Minibinder variants against a flavodoxin-like domain-containing protein

The target is a flavodoxin-like domain-containing protein from the TACK group.

Target sequence: MNAIVIYSTYKSNTEKVAVAIADAAKCKAVKLTENFTSETLPLDGIDVVFLGTGIRGGEPYIELQNYLKSADLCEGKRFFLFMTWAGGGASNKLTYEVVKKALEAKGQRLEPDVFICLGQTFGFTHRGHPNDGDIAEAKKWVTEKLGVNT

Starting binder: QKPVKERPGESDLEYRVRYELEKAAQVGGFPDPESRRFADEAMALVKKDPEKAHKLLKELYELKKKQVKEKGLEKDPRNKMILHILDGDED

Modelled complex:
């Protein structure tokens, strides 16, 4: 089973989780930047895609939104979402729905089982997050989704 | 700061709008008339048209960014917190 992690991050919280997931899945992690060109990352032969983002105003980062709009996502793939957040105001659920709708516009389905953890925000909120426990839970989550016992 | 809790029957978007407005109020709200009008309109619409209410809060964010920049007040802690709340950046 071939996996990939595709993520957007602004301050490194989502990146820490993305690196952990990619390590546990023994796969590539690809950071989405402003100038990312989806043609440079064909998804042929990929079975499972882990999409990662932080949250801005109840939405995924624009780089992930742009990637999902432009990319050829093929068929027959499973898509999972992971997020880092500050823990309030339903922004997790709102962001999930935005990603779900973007995938549905491409004929794809977002798996309902999401991973989410706190990230340090505003310099002092949720200090130390993602912590070692958050990282361990992310790795456990991805191995369960891939059906790999470690 | 005080938690802003979800209410029974409230949609996710209704909750998000109210969450931002109540958090902003905890740190001084919007004393200027132009900003206050956006906030008041968003609250009045939140149940009836939560998508429009949320859009009004995004417009309020842009207005506050402009006001803070024009006055050179980017480092004021209250302005930083208001902008952070309205921006909703959680990474």
């Amino acid at each position: 089973m071939n996996a990939i992690v595709i993520y957007s991050t602004y301050k490194s919280n989502t990146e820490k989780v993305a690196v952990a997931i990619a390590d546990a899945a023994k796969c590539k992690a690809v950071k989405l930047t402003e100038n990312f060109t989806s043609e440079t990352l064909p998804l042929d032969g990929i079975d499972v895609v882990f999409l990662g983002t932080g949250i801005r105003g109840g939405e995924p980062y624009i780089e992930l939104q742009n990637y999902l709009k432009s990319a050829d996502l093929c068929e027959g793939k499973r898509f999972f979402l992971f997020m880092t957040w500050a823990g309030g105001g339903a922004s997790n659920k709102l962001t999930y729905e935005v990603v779900k709708k973007a995938l549905e516009a491409k004929g794809q389905r977002l798996e309902p089982d999401v991973f989410i953890c706190l990230g340090q925000t505003f310099g002092f909120t949720h200090r130390g997050h993602p912590n070692d426990g958050d990282i361990a839970e992310a790795k456990k989550w991805v191995t369960e989704k891939l059906g790999v016992n470690t | 700061q005080k938690p802003v809790k979800e209410r029974p029957g409230e949609s996710d978007l209704e909750y998000r709008v109210r969450y931002e407005l109540e958090k902003a109020a905890q740190v001084g709200g919007f004393p200027d008339p132009e900003s206050r009008r956006f906030a008041d309109e968003a609250m009045a619409l939140v149940k009836k048209d939560p998508e429009k209410a949320h859009k009004l809060l995004k417009e309020l964010y842009e207005l506050k960014k402009k006001q803070v920049k024009e006055k050179g007040l980017e480092k004021d802690p209250r302005n930083k917190m208001i902008l952070h709340i309205l921006d909703g950046d959680e990474d």

All structures and binding changes here are computational predictions, not laboratory observations.

1. Q: The starting binder is the first incumbent, the design to beat. Its D89 forms a salt bridge with target R56, and its E90 hydrogen-bonds to target A86 and S91. Do the replacements D to Q at position 89 and E to M at position 90 hurt or help? A: They hurt predicted binding. No reliable pose emerges, but losing both carboxylates may cost the tail its polar anchors.

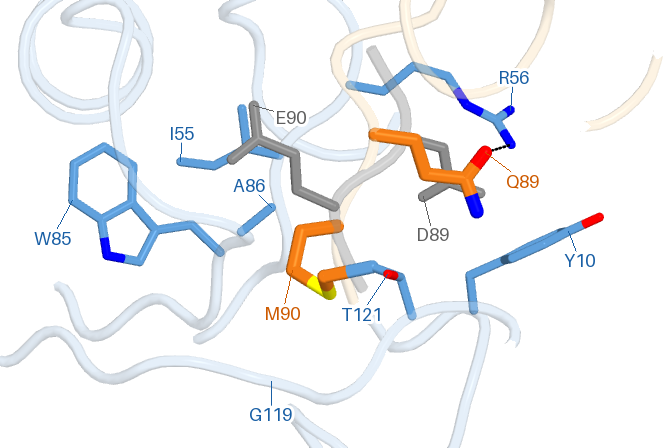
Replacements to Q89 and M90 near target R56 and A86, with old side chains gray, new ones orange and target residues blue. In every panel, a dashed line is a polar contact in that particular model; some don't hold up in repeat predictions, and the text doesn't count them.

2. Q: Binder H84 rests against target F122, and E90 against target I55, W85 and A86. If only improved binding merits testing, does H to F at position 84 with E to D at position 90 qualify? A: It doesn't; predicted binding is about flat, so the incumbent stays. F84 meets target A86, T121 and F124, while the shorter D90 keeps only a backbone bond to target I55. Gains and losses may cancel.

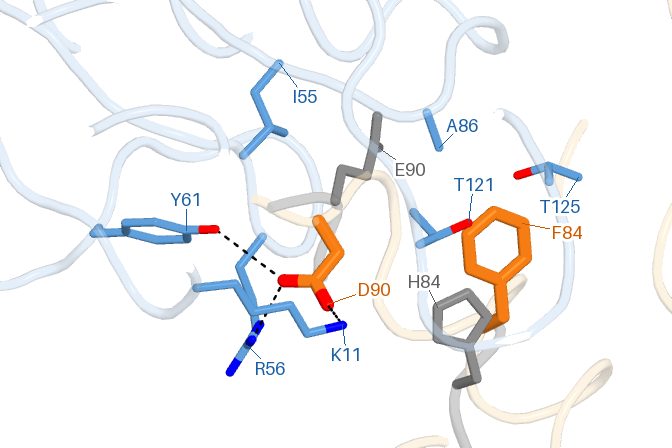
Replacements to F84 and D90 near target I55, A86 and T121.

3. Q: Binder Y15 lies against target G89 and A90, and H84 against target F122. Is binding worse with Y to M at position 15 and H to M at position 84? A: Yes, it is predicted to be worse. The pose is uncertain, though flexible methionine may cover the glycine-rich loop less well than tyrosine's flat ring.

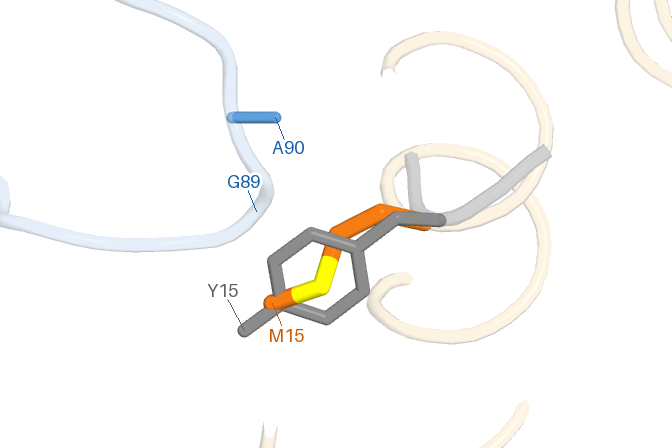
Y to M at position 15, beside target G89 and A90.

4. Q: Binder D12, L13 and Y15 together cover target G89, A90, K93 and L94. Is binding stronger with D to F at position 12, L to A at position 13 and Y to V at position 15? A: No, it is predicted to be far weaker. There is no dependable pose; shrinking two side chains plausibly strips packing from the first helix.

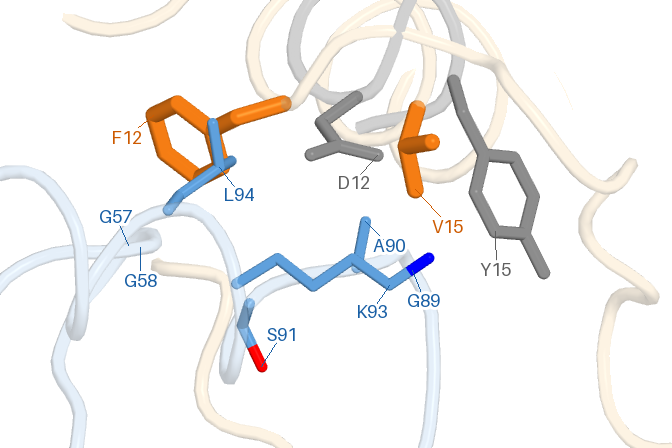
Replacements to F12 and V15, overlaid on the earlier pose, near target G89, A90, K93 and L94.

5. Q: Binder Y19 covers target G88 and G89, while K58 pairs with target E59. Is Y to T at position 19 with K to H at position 58 enhancing, neutral or detrimental? A: Strongly detrimental to computed affinity. The new contacts are uncertain, but threonine lacks the broad ring, and mostly neutral histidine probably cannot sustain the salt bridge.

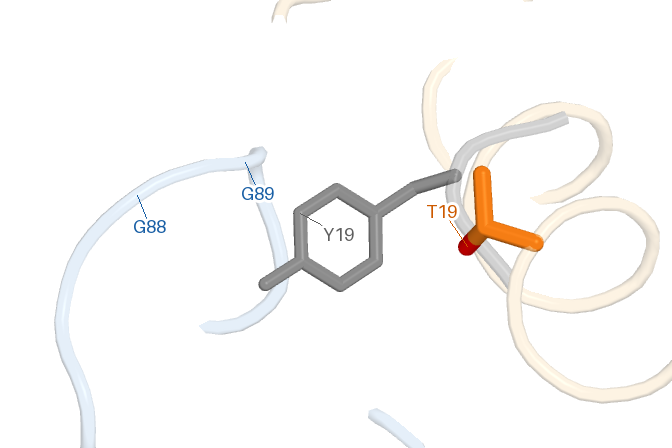
Y to T at position 19, beside target G88 and G89.

6. Q: Binder R16 hydrogen-bonds to target G88, D89 pairs with target R56, and E90 bonds to target S91. Do R to P at position 16, D to A at position 89 and E to D at position 90 hurt or help? A: They greatly hurt predicted binding. The binder cannot be placed reliably; proline may distort its helix, and alanine cannot pair with arginine.

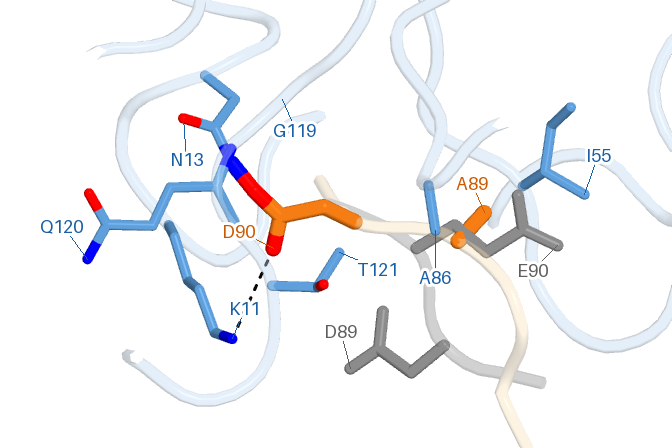
Replacements to A89 and D90 near target K11, I55 and A86.

7. Q: Binder R16 reaches target G88, G89 and L94, and M81 touches target F122. Does R to A at position 16 with M to L at position 81 qualify as an improvement? A: It doesn't; predicted binding goes down. L81 still meets target F122, but A16 retains only target L94, suggesting that the lost loop contacts matter.

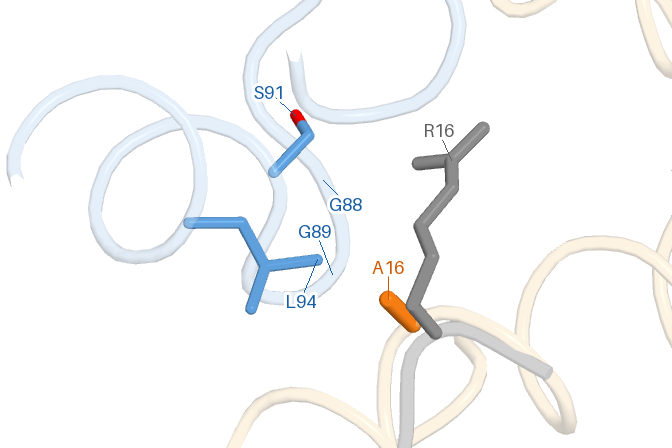
R to A at position 16, near target G88, G89 and L94.

8. Q: Binder Y15 covers target G89 and A90, whereas H54 only grazes target G57. Is binding worse with Y to I at position 15 and H to E at position 54? A: Yes, far worse in the prediction, with no trustworthy pose. Another loss without tyrosine hints that its ring matters, although no design replaces it alone.

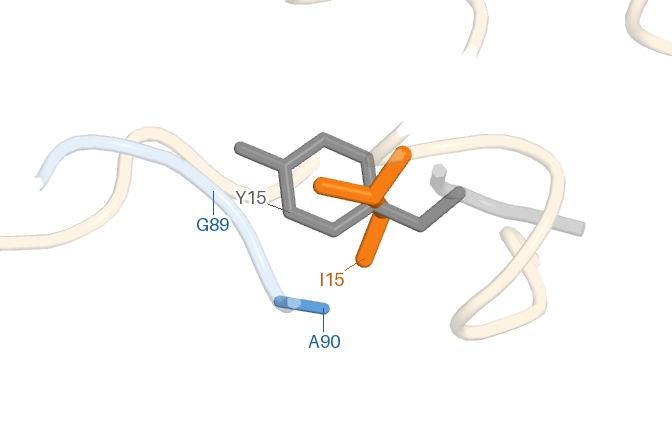
Y to I at position 15, beside target G89 and A90.

9. Q: Binder R16 and E90 hydrogen-bond to the target backbone at G88 and A86, respectively. Is binding stronger with R to K at position 16 and E to H at position 90? A: No, it is modelled as weaker. The pose is unresolved; the new side chains may fail to reproduce those bonds.

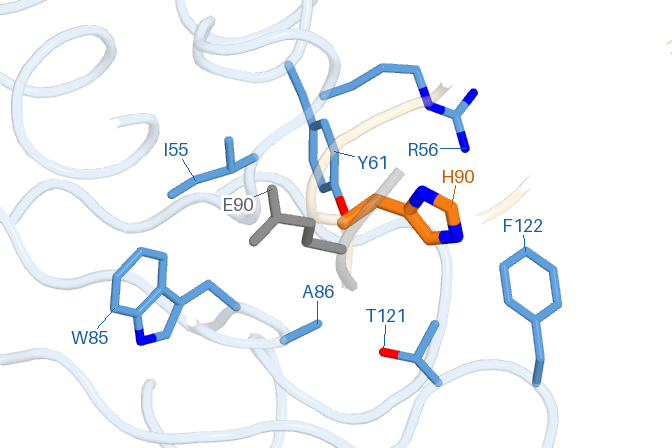
E to H at position 90, near target I55, W85 and A86.

10. Q: Binder D12 and R16 both touch target L94, and D89 engages target R56 and Y61. How should D to V at position 12, R to N at position 16 and D to I at position 89 be classified together? A: Detrimental to predicted affinity. Placement is uncertain, but isoleucine's inability to form a salt bridge may contribute.

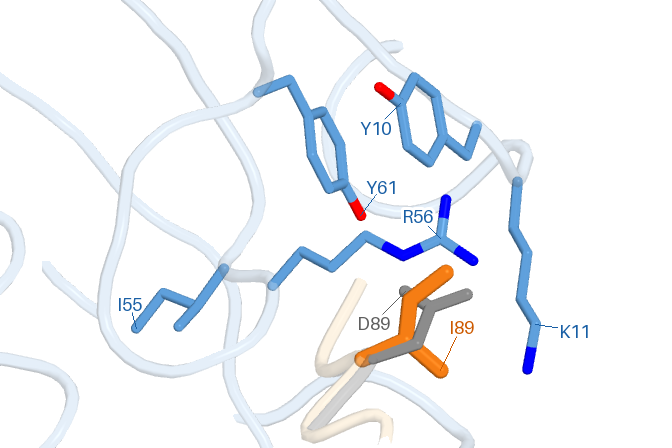
D to I at position 89, near target R56 and Y61.

11. Q: Binder Y19 covers target G88 and G89, E90 meets target W85, and D91 hydrogen-bonds to target T9, T14 and T84. Do Y to Q at position 19, E to L at position 90 and D to W at position 91 hurt or help? A: They hurt predicted binding badly. No clear pose results; bulky hydrophobic residues probably suit the tail's polar pocket poorly.

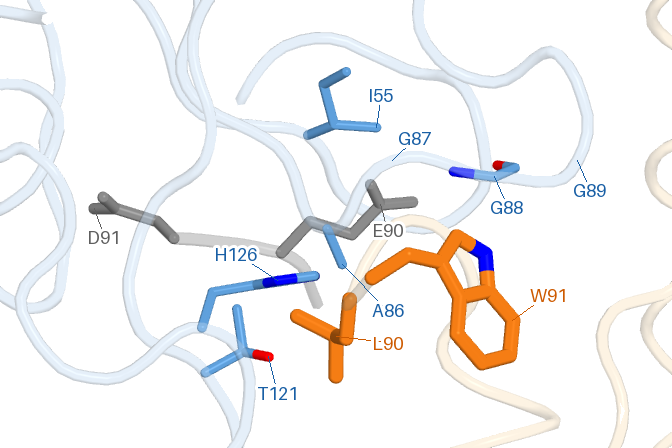
Replacements to L90 and W91, overlaid on the earlier pose, near target I55, A86 and T121.

12. Q: Binder R16 bonds to target G88, and D91 to target T9, T14 and T84. Does R to E at position 16 with D to Q at position 91 qualify as an improvement? A: It qualifies; predicted binding rises sharply, and this becomes the incumbent. E16 hydrogen-bonds to the backbone of target A90 and S91, at a helix start where exposed amides likely welcome negative charge. Q91 bonds to target T84 and W85. Either replacement could drive the gain.

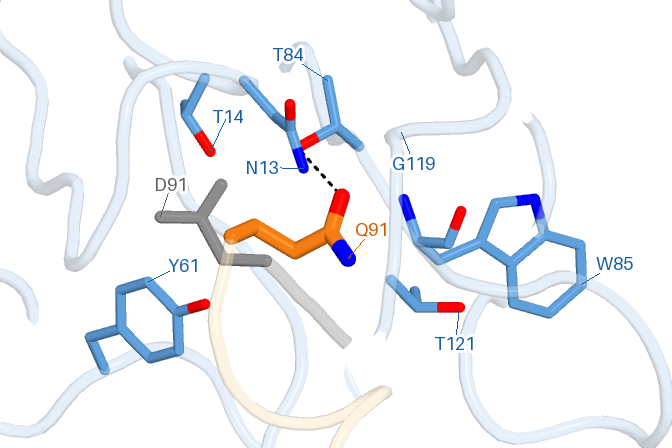
D to Q at position 91, near target N13, T14, T84 and W85.

13. Q: In the new incumbent, E20 has no steady partner, D87 engages target K11 and F122, and Q91 contacts target T84 and W85. Is binding worse with E to R at position 20, D to I at position 87 and Q to D at position 91? A: No, it is predicted to be far better, and all three are carried forward. R20 bonds to target G88's backbone, as R16 once did. I87 nestles against target R56 and G57, and D91 meets target Y10 and K11, while binder E90 sits by target T84 and W85. Gripping several loops together may explain the gain.

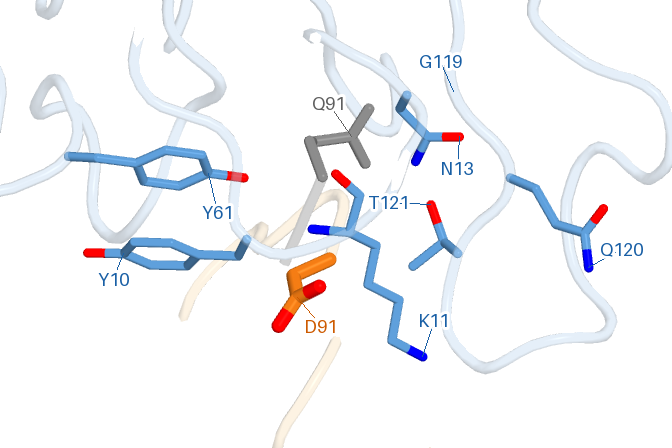
Q to D at position 91, near target Y10, K11 and N13.

14. Q: Binder E16 bonds to target A90 and S91, and H84 touches target T121 and F122. Is binding stronger with E to L at position 16 and H to A at position 84? A: No, it is computed to be far weaker. The binder shifts, R20 loses its bond to target G88, and A84 keeps only target F122. Leucine's side chain cannot accept hydrogen bonds, which may unseat the helix.

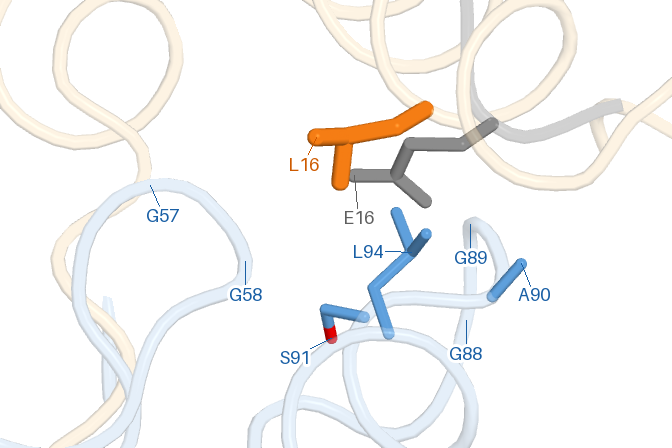
E to L at position 16, near target G89, A90, S91 and L94.

15. Q: Binder D89 pairs with target R56, E90 bonds to target N13, Y61 and T84, and D91 holds target K11. How should D to P at position 89, E to D at position 90 and D to P at position 91 be classified? A: Detrimental to modelled affinity. P89 meets target T121, D90 only brushes the target, and P91 has no lasting contact. A stiffer, less acidic tail with shorter reach probably fits poorly.

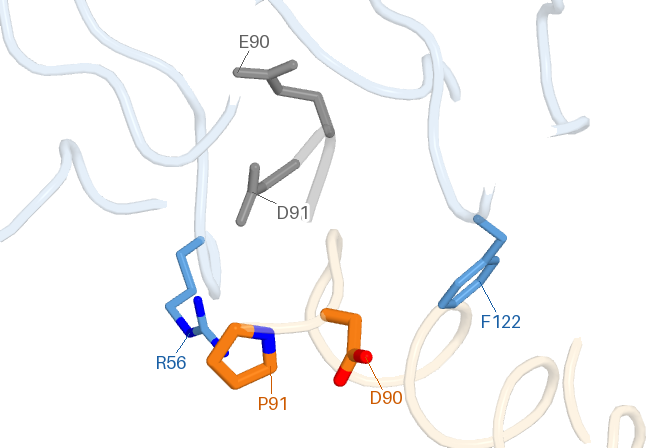
Replacements to D90 and P91, with the old binder overlaid on the new pose, near target R56 and F122.

16. Q: Binder E16 bonds to target A90 and S91, and E90 to target N13, Y61 and T84. Do E to K at position 16 and E to Q at position 90 hurt or help? A: They severely hurt predicted binding. Without a reliable pose the cause is uncertain, but either site may prefer a carboxylate.

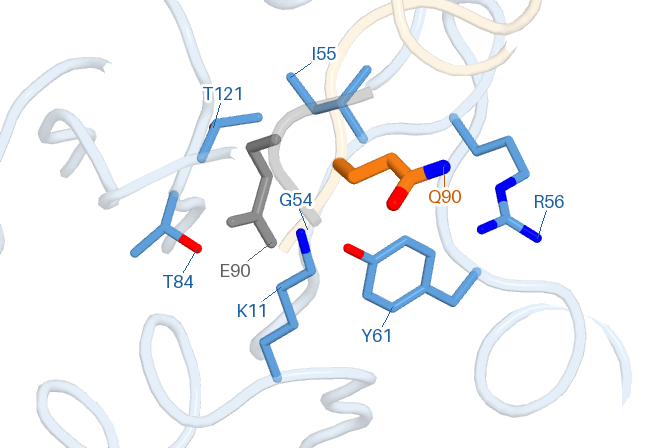
E to Q at position 90, near target G54, Y61 and T84.

17. Q: Binder D12 pairs with target K93, H84 touches target T121 and F122, and I87 meets target R56 and G57. Do D to L at position 12, H to A at position 84 and I to F at position 87 qualify as an improvement? A: They don't; expected binding falls. L12 keeps its packing without the salt bridge, A84 retains only target F122, and F87 only target G57. These losses may add up.

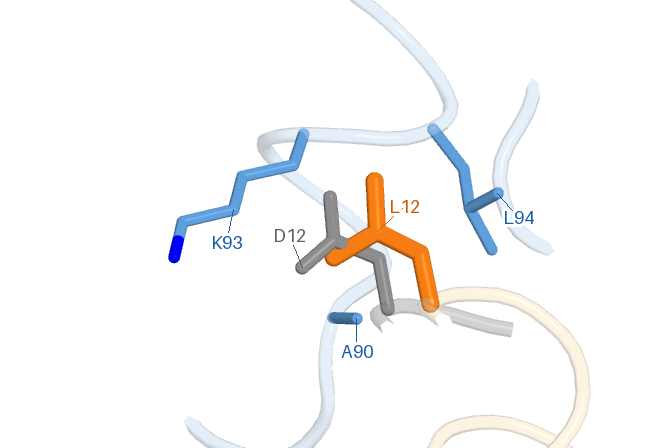
D to L at position 12, near target A90, K93 and L94.

18. Q: Binder E16 bonds to target A90 and S91, while K64 has no stable target contact. Is binding worse with E to L at position 16 and K to Y at position 64? A: Yes, it is predicted to be far worse. Y64 also finds no partner, the pose shifts, and R20 again releases target G88. The resemblance to design 14 points to losing E16 as the likely cause.

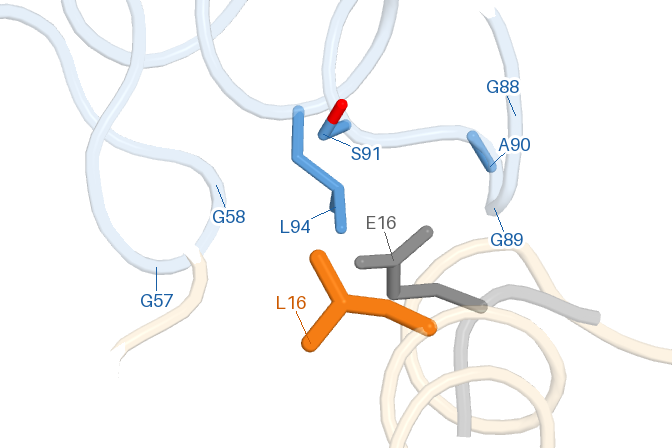
E to L at position 16, near target G88, G89, S91 and L94.

The best overall is design 13, predicted to bind far better than the start. It carries R to E at position 16, E to R at position 20 and D to I at position 87.

Final binder: QKPVKERPGESDLEYEVRYRLEKAAQVGGFPDPESRRFADEAMALVKKDPEKAHKLLKELYELKKKQVKEKGLEKDPRNKMILHILIGDED

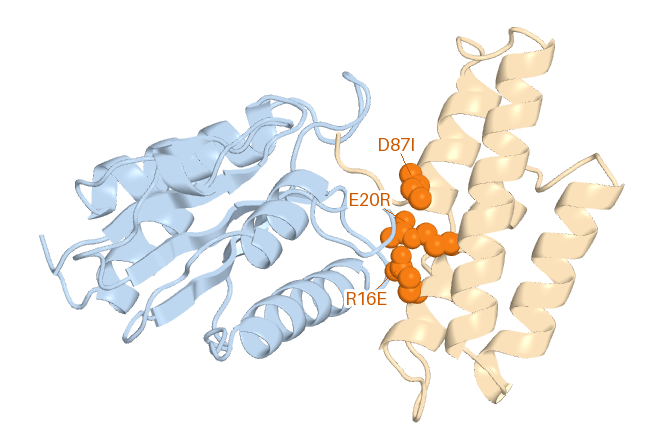
The final complex, with the target pale blue, the binder pale orange and side chains that differ from the start as orange spheres.

On the binder's first helix, the predictions favor glutamate at 16 for the backbone of target A90 and S91, arginine at 20 for target G88, tyrosines at 15 and 19 over the glycine-rich loop, and aspartate at 12 beside target K93. Further along, they favor lysine at 58 opposite target E59, a ring at 84 near target T121, and isoleucine at 87 against target R56 and G57. The preferred tail is acidic: D89 pairs with target R56, E90 reaches target N13, Y61 and T84, and D91 meets target K11, though glutamine also serves at 91.

Since every design combines replacements, these individual preferences are inferences. The predictions argue against leucine or lysine at 16, removing the tyrosines at 15 and 19, and putting prolines or bulky hydrophobic residues in the tail.